# Minibinder variants against a Roseobacter 3-hydroxyacyl-CoA dehydrogenase C-terminal domain-containing protein

Target sequence: MTDQAAARALKSALRAASERLLMDATNPWELDEAMTRFGFSTGVCEAHDADGLDMTPEDRAMNAAGHDLPIVPRMVAEGRLGRKVGVGWYRYPGGGGLVIDPLVEDLLREEARFAGVARRTLSDEDLIERLVLSVINAAADLLPRLGRDGQLRLDRASIDGIGFPAVTGGIVTHARTRGQDNLLAAMARLSRSDGAHLHPSPHIGQMFEPP

Starting binder: MSRKDRIILQLRIARQKKNLDILYEEREAVRRLGSTGPDGAENARQYAQLTEAIEIAEGILADYEREAA

The predicted pose of the binder on its target:
């Protein structure tokens, strides 16, 4: 698998995790702020607006296996296509800088209510933990397809592709710094509260093999 | 159409009306900056972009209102 394909897969995983969190708990500006405070170069919602919410062919096909990602389709159906049309997760009046849009918070709360989802309060740390564990799982699933330098290639793809904090050395290096037991315990706990998408990948152990 | 579907459609209509109100205000704010002076060309570009966004939103609202009729 190419470095481009790996970066796209990590981006898809980050966006799927963020859509679940937006449905369940948070809003675009709080999520993006938590991400930049953690050290991401750009928040996921701002980055999605830059790419366009309707730019979905391969990324949406990969996420469609998840089946419970209704928010982006709703955004698109309401004409919220991103920066190119001046409104997406945020507003961009006249093509300028982003402005918070309270109507998106209304949309998120209404869609959660119609789906029977009880929204919850998560701290910034809770949001980041769920995002990062989701991306670590996706990275682990990619390792068998990347060959000998897979850990290094994923570290680069995470920094370049999703803006993962460069100071960490990348997603695989971050996982190794946490330690395998810490990581698996967190995933086990969060899979019970958040669901099967946080069950540990069977390939997590490969992240801890020598590079 | 089911009662749930009618409620959802009415919420979509209300949200798009609020979106249009914001877009009209944003365009008016850019209009007040004017097309002359050092930023005039950029203001004209921004006005045109907001006009396009308004036309898209008006089209979506018209479709929703036709569905609700």
């Amino acid at each position: 698998m190419t470095d481009q394909a790996a970066a796209r897969a990590l981006k898809s995983a980050l966006r799927a995790a963020s859509e679940r969190l937006l449905m369940d708990a948070t809003n675009p500006w709080e999520l993006d702020e938590a991400m930049t405070r953690f050290g991401f170069s750009t928040g996921v919602c701002e980055a999605h607006d830059a790419d366009g919410l309707d730019m979905t062919p391969e990324d949406r096909a990969m996420n469609a296996a998840g089946h419970d990602l209704p928010i982006v389709p709703r955004m698109v159906a309401e004409g919220r296509l991103g920066r190119k049309v001046g409104v997406g997760w945020y507003r961009y009046p006249g093509g300028g800088g982003l402005v918070i849009d309270p109507l998106v918070e209304d949309l998120l709360r209404e869609e959660a209510r119609f789906a029977g989802v009880a929204r919850r309060t998560l701290s910034d740390e809770d949001l980041i933990e769920r995002l990062v564990l989701s991306v670590i799982n996706a990275a682990a699933d990619l390792l068998p397809r990347l060959g000998r330098d897979g850990q290094l290639r994923l570290d680069r793809a995470s920094i370049d592709g999703i803006g993962f904090p460069a100071v960490t050395g990348g997603i695989v290096t971050h996982a190794r710094t946490r330690g395998q037991d810490n990581l698996l315990a967190a995933m086990a706990r969060l899979s019970r509260s958040d669901g099967a998408h946080l069950h540990p990948s069977p390939h997590i152990g490969q992240m801890f093999e020598p590079p | 159409m089911s009662r749930k579907d009618r409620i959802i459609l009415q919420l979509r209509i209300a949200r798009q009306k609020k979106n249009l109100d914001i877009l009209y205000e944003e365009r008016e704010a850019v209009r007040r900056l004017g097309s002359t002076g050092p930023d005039g060309a950029e203001n004209a570009r921004q006005y045109a972009q907001l006009t396009e966004a308004i036309e898209i939103a008006e089209g979506i609202l018209a479709d929703y209102e036709r569905e609700a009729a």

All structures and changes in binding described here were computed, and none was checked by experiment.

## 1. R15E

R15E, in the binder's first helix, was predicted to bind far worse than the starting design, which remained the parent. R15 had formed salt bridges with target E78 and E110 while resting against L103 and L107. The variant could not be placed reliably, probably because a carboxylate would be repelled by the two glutamates.

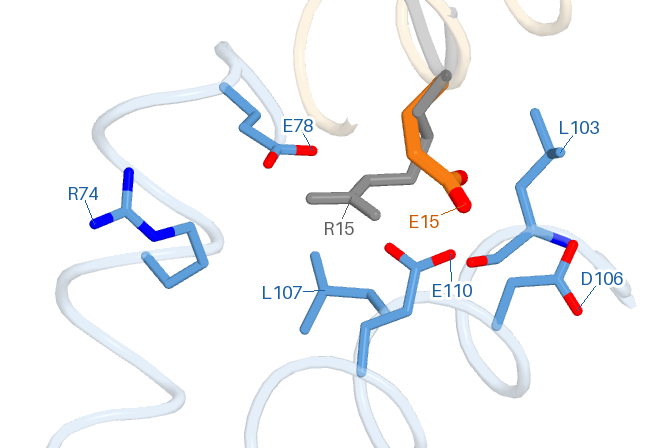
R15E near target E78, L103, L107 and E110, with the old side chain gray, the new one orange and target residues blue. In every panel, a dashed line is a polar contact in that particular model; only those that persist from model to model count as bonds in the text.

## 2. I22E and A53L

Combining I22E in helix 1 with A53L in helix 2 greatly reduced predicted binding. I22 had lain against target R91 and L103, while A53 only grazed V85. No dependable pose emerged, so lost hydrophobic packing and crowding by the leucine both remained possible causes.

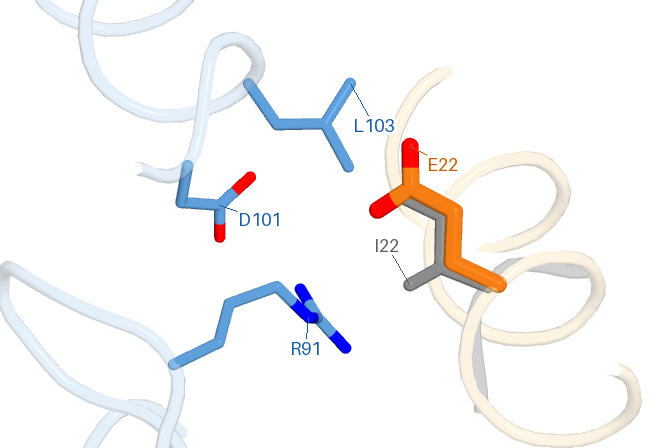
I22E overlaid on the parent's pose, beside target R91, D101 and L103.

## 3. I56T

With I56T in helix 2, predicted binding was essentially unchanged, and the parent was kept. The smaller, polar threonine gave up the isoleucine's packing on target V85 and found no lasting replacement, suggesting that this contact contributed little.

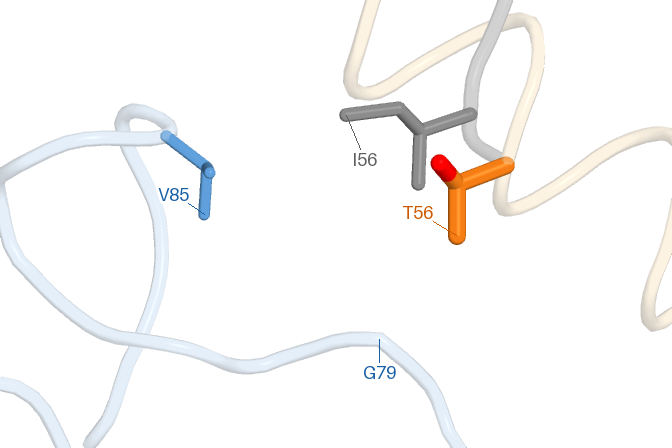
I56T with target G79 and V85.

## 4. I22R and Q49M

The pair I22R and Q49M was computed to be strongly unfavorable, and its binding mode was uncertain. Arginine would bring positive charge near target R91, where isoleucine had packed. In helix 2, Q49 had touched target G94 and hydrogen-bonded to the G95 backbone, a bond methionine's side chain could not reproduce. Either substitution might have been responsible.

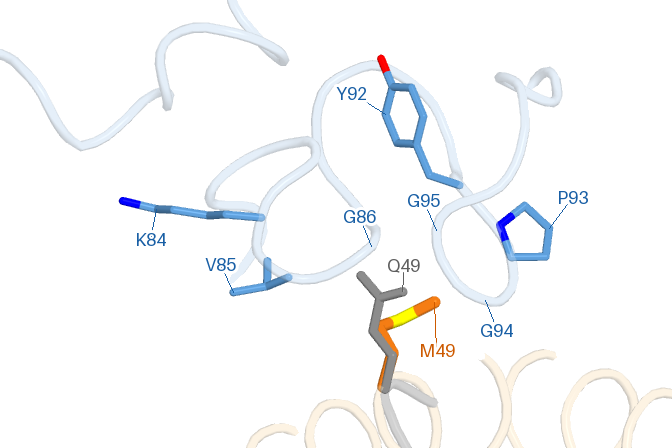
Q49M overlaid on the parent's pose, near target V85, P93, G94 and G95.

## 5. R15H and I60V

The variant carrying R15H and I60V was predicted to bind better and became the parent. H15 still packed against target L103 and L107, but a hydrogen bond to E78 replaced the salt bridges. In helix 2, V60 settled against target A77, which I60 had only brushed.

The binder also shifted, bringing its R12 onto target F114 and its Q16 onto E78, while its N19 and E26 lost their polar links to R91. The gain could not be assigned to either substitution alone.

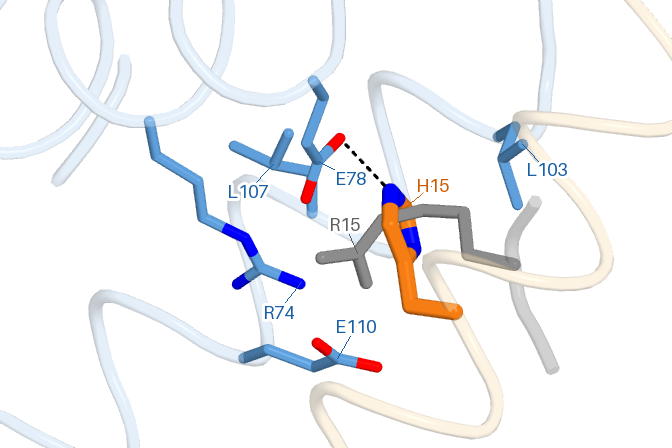
R15H among target E78, L103, L107 and E110.

## 6. E26N and A29S

E26N with A29S, both in helix 1, left predicted binding about the same and was not adopted. E26 had contacted target P93 and the G94 backbone, whereas N26 hydrogen-bonded to the V85 backbone. Neither residue at binder position 29 touched the target consistently. Trading one backbone partner for another may have been roughly neutral.

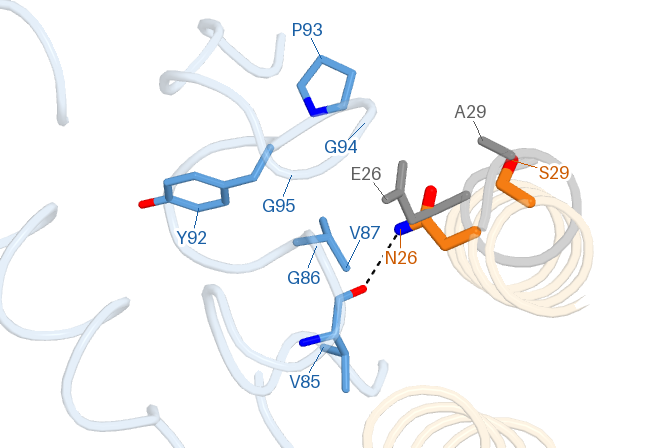
E26N and A29S near target V85, P93 and G94.

## 7. R12N and A53M

R12N together with A53M was far inferior to the parent by the computed score. In helix 1, R12 had made a salt bridge with target E111 and packed on F114, despite the like charge of nearby R74. A53 now sat against target G79 and L81. The short, neutral asparagine could have lost useful contacts, or methionine could have been too large, but the pose was too uncertain to tell.

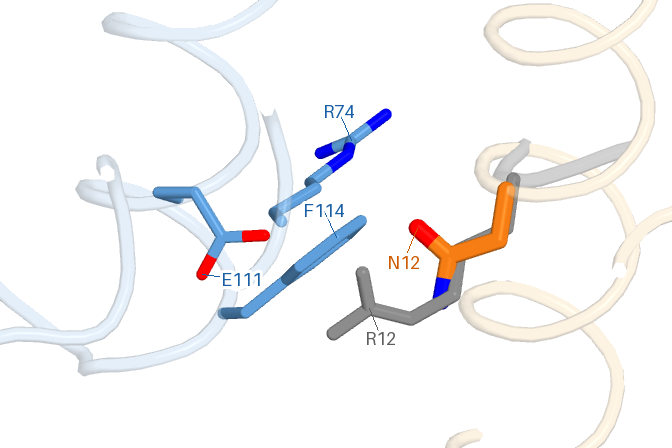
R12N overlaid on the parent's pose, with target R74, E111 and F114.

## 8. H15Y and E25Y

Predicted binding fell sharply with H15Y and E25Y, and no reliable complex was obtained. Tyrosine at 15 may have been too bulky for histidine's place among target E78, L103 and L107. Farther along helix 1, E25Y removed the charge behind a salt bridge with target R91, an equally plausible cause.

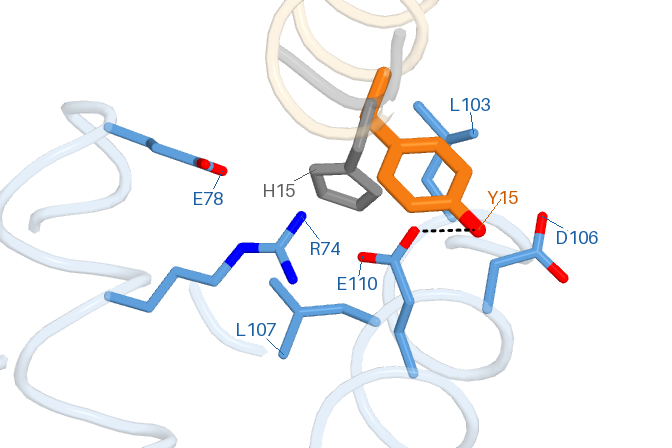
H15Y beside target E78, L103 and L107.

## 9. H15F and L23N

The H15F and L23N variant was predicted to bind much worse. F15 packed against target E78, R80, L103 and L107 but could not hydrogen-bond to E78. Also in helix 1, L23 had rested on target V87, whereas N23 hydrogen-bonded to R91. The binder moved, and its R12 left F114. A nonpolar ring beside charged residues may have been costly, though the two substitutions were not separated.

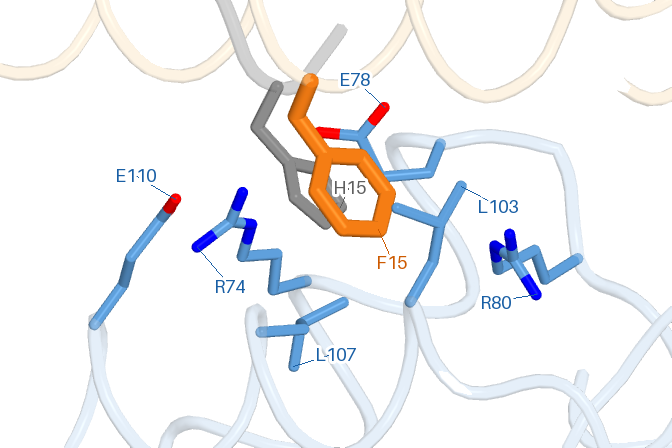
H15F among target E78, R80, L103 and L107.

## 10. K18G

K18G, in helix 1, was computed to be highly unfavorable and yielded no trustworthy pose. The lysine had packed against target L103, presumably through its aliphatic stem. Glycine removed that surface and may also have destabilized the helix.

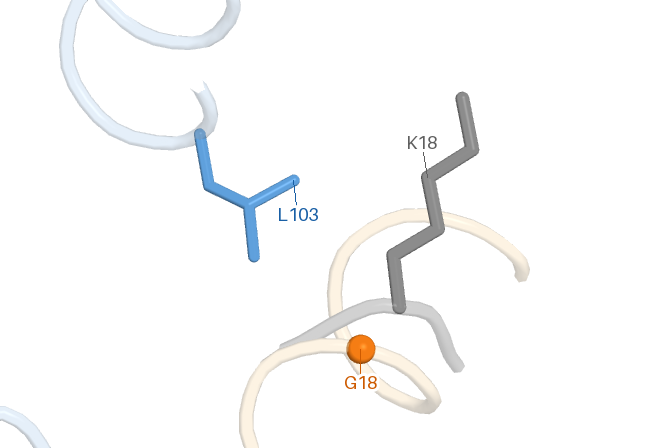
K18G next to target L103.

## 11. L11H

L11H, in helix 1, reduced predicted binding by a large margin. Histidine kept the leucine's contact with target F114 and even added a hydrogen bond to R113, while binder E26 moved from P93 and G94 to R91. These contacts did not clearly explain the loss, although a polar ring may suit F114 less well than leucine does.

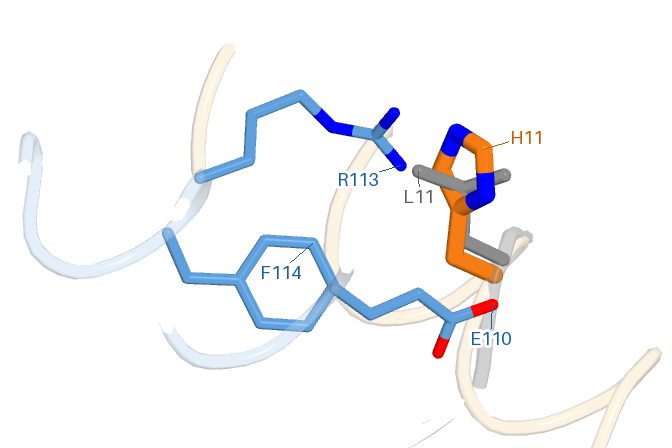
L11H with target E110, R113 and F114.

## 12. I22Y

I22Y was predicted to bind far worse than the parent. Tyrosine stayed against target R91 but touched V87 in place of L103. Binder L23 lost its own packing on V87, and E26 lost its packing on P93, suggesting that the large ring displaced its neighbors from the target's loop.

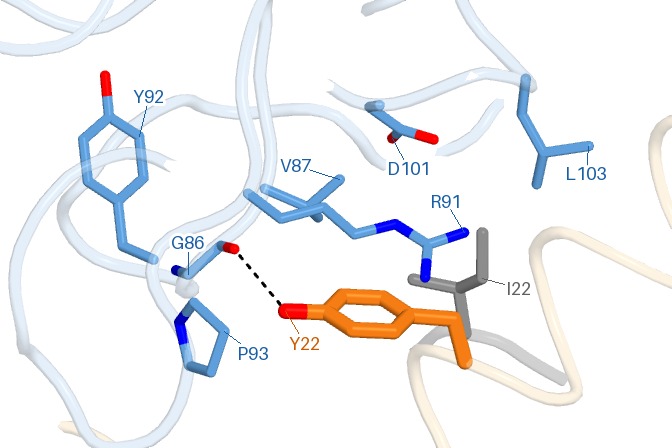
I22Y near target V87, R91, P93 and L103.

## 13. A53G

A53G improved predicted binding and was carried forward. Alanine had packed against target G79 and L81, whereas glycine merely skimmed V85. The pose shifted: binder Q16 regained its hydrogen bond to the E78 backbone and N19 its bond to R91, although H15 lost its bond to E78 and R12 moved from F114 to R74. Removing the methyl group may have let the helices seat better, consistent with the losses in both variants that enlarged this residue.

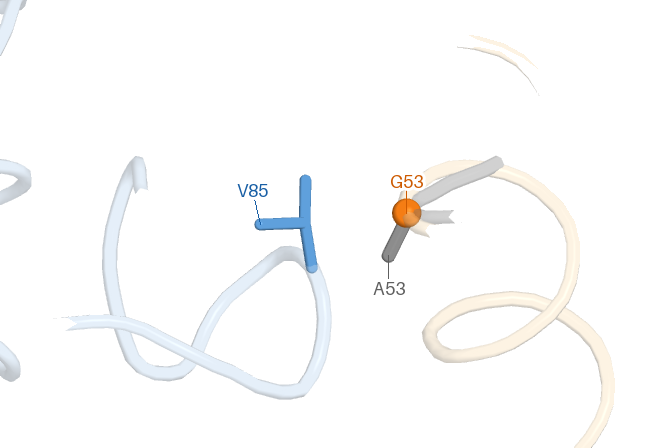
A53G and target V85, with the parent overlaid on the new pose.

## 14. I8L and H15R

I8L with H15R was superior by the computed score and became the parent. Histidine had been left only packing against target L103 and L107. The restored arginine did the same and added salt bridges with E78, E110 and E111.

Earlier in helix 1, L8 lay on target F114 as I8 had, now joined by binder K4 and I7, while I22 lost touch with L103. The salt bridges offered a plausible explanation, but arginine's share was not isolated, and the earlier move away from it had also been part of a gain.

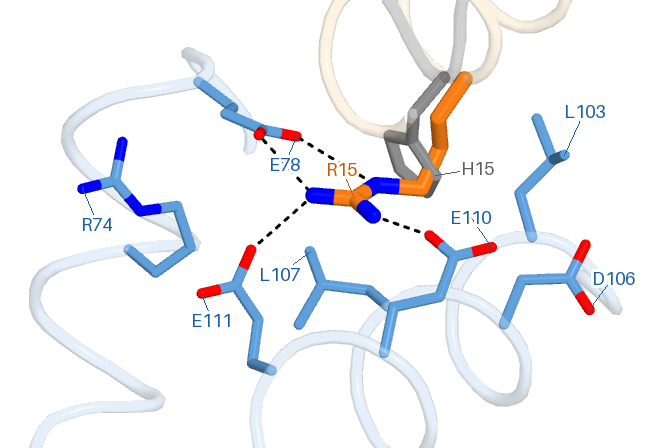
H15R among target E78, L103, L107, E110 and E111.

## 15. Q46L

Q46L, in helix 2, made no appreciable difference to predicted binding, so the parent stayed. Leucine kept contact with target G94 but lost the glutamine's packing on P93 and its hydrogen bond to the Y92 backbone. New contacts from binder Q49 to V85 and the R83 backbone may have compensated.

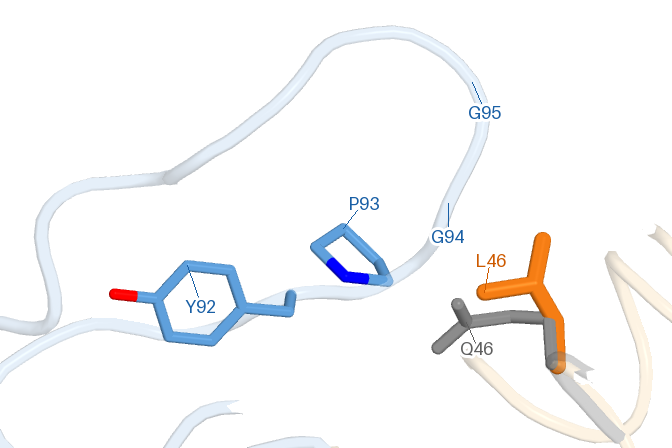
Q46L beside target Y92, P93 and G94.

## 16. E26N and I56R

E26N paired with I56R was predicted to bind worse and was dropped. N26 again reached the target's V85 backbone, this time giving up a salt bridge with R91 as well as packing on P93. R56 only grazed target A77 and L81, whereas I56 had packed on G79. As the pose shifted, binder L11 left F114 and R15 left L103. E26N had been tolerated earlier, but in a different parent, so I56R could not be blamed alone.

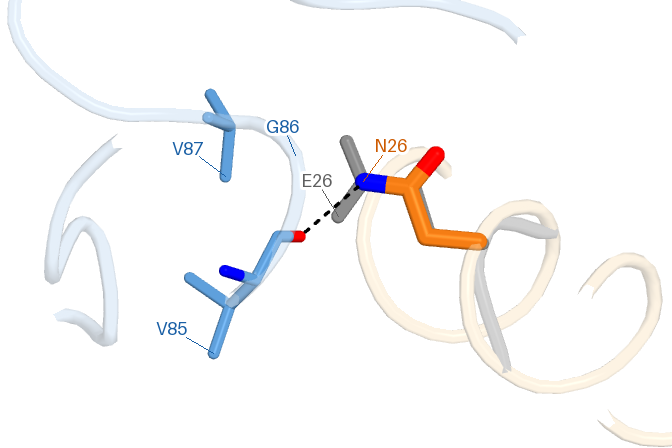
E26N near target V85, G86 and V87, with the parent overlaid on the new pose.

## The final design and what the target favors

The best design was variant 14, which differed from the start by I8L, A53G and I60V. It was predicted to bind far better than the starting binder, with a confidently modelled interface.

Final binder: MSRKDRILLQLRIARQKKNLDILYEEREAVRRLGSTGPDGAENARQYAQLTEGIEIAEGVLADYEREAA

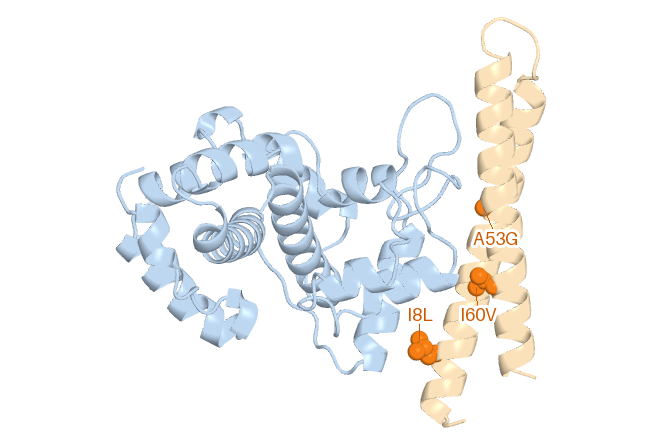
The final complex, with the target pale blue, the binder pale orange and side chains that differ from the start as orange spheres.

The predictions favored an interface carried mainly by binder helix 1. Aliphatic residues at 7, 8 and 11 covered target F114, and histidine at 11 was a poor substitute. Arginine at 15 suited the acidic cluster of E78, E110 and E111 while packing on L103 and L107. Histidine was workable there, but glutamate was strongly disfavored, as were the variants containing phenylalanine or tyrosine. R12, paired with target E111, and K18, lying on L103, appeared worth keeping. Beside target R91, the models favored isoleucine at 22 over tyrosine, with N19 and E26 as polar partners; charged residues at 22 fared badly, though only in double substitutions.

Helix 2 lay mostly along the target's loops, where the predictions favored glycine at 53 and argued against bulk there. Valine at 60 and tyrosine at 64 met target E78, while leucine at 46 and threonine at 56 were tolerated without predicted benefit.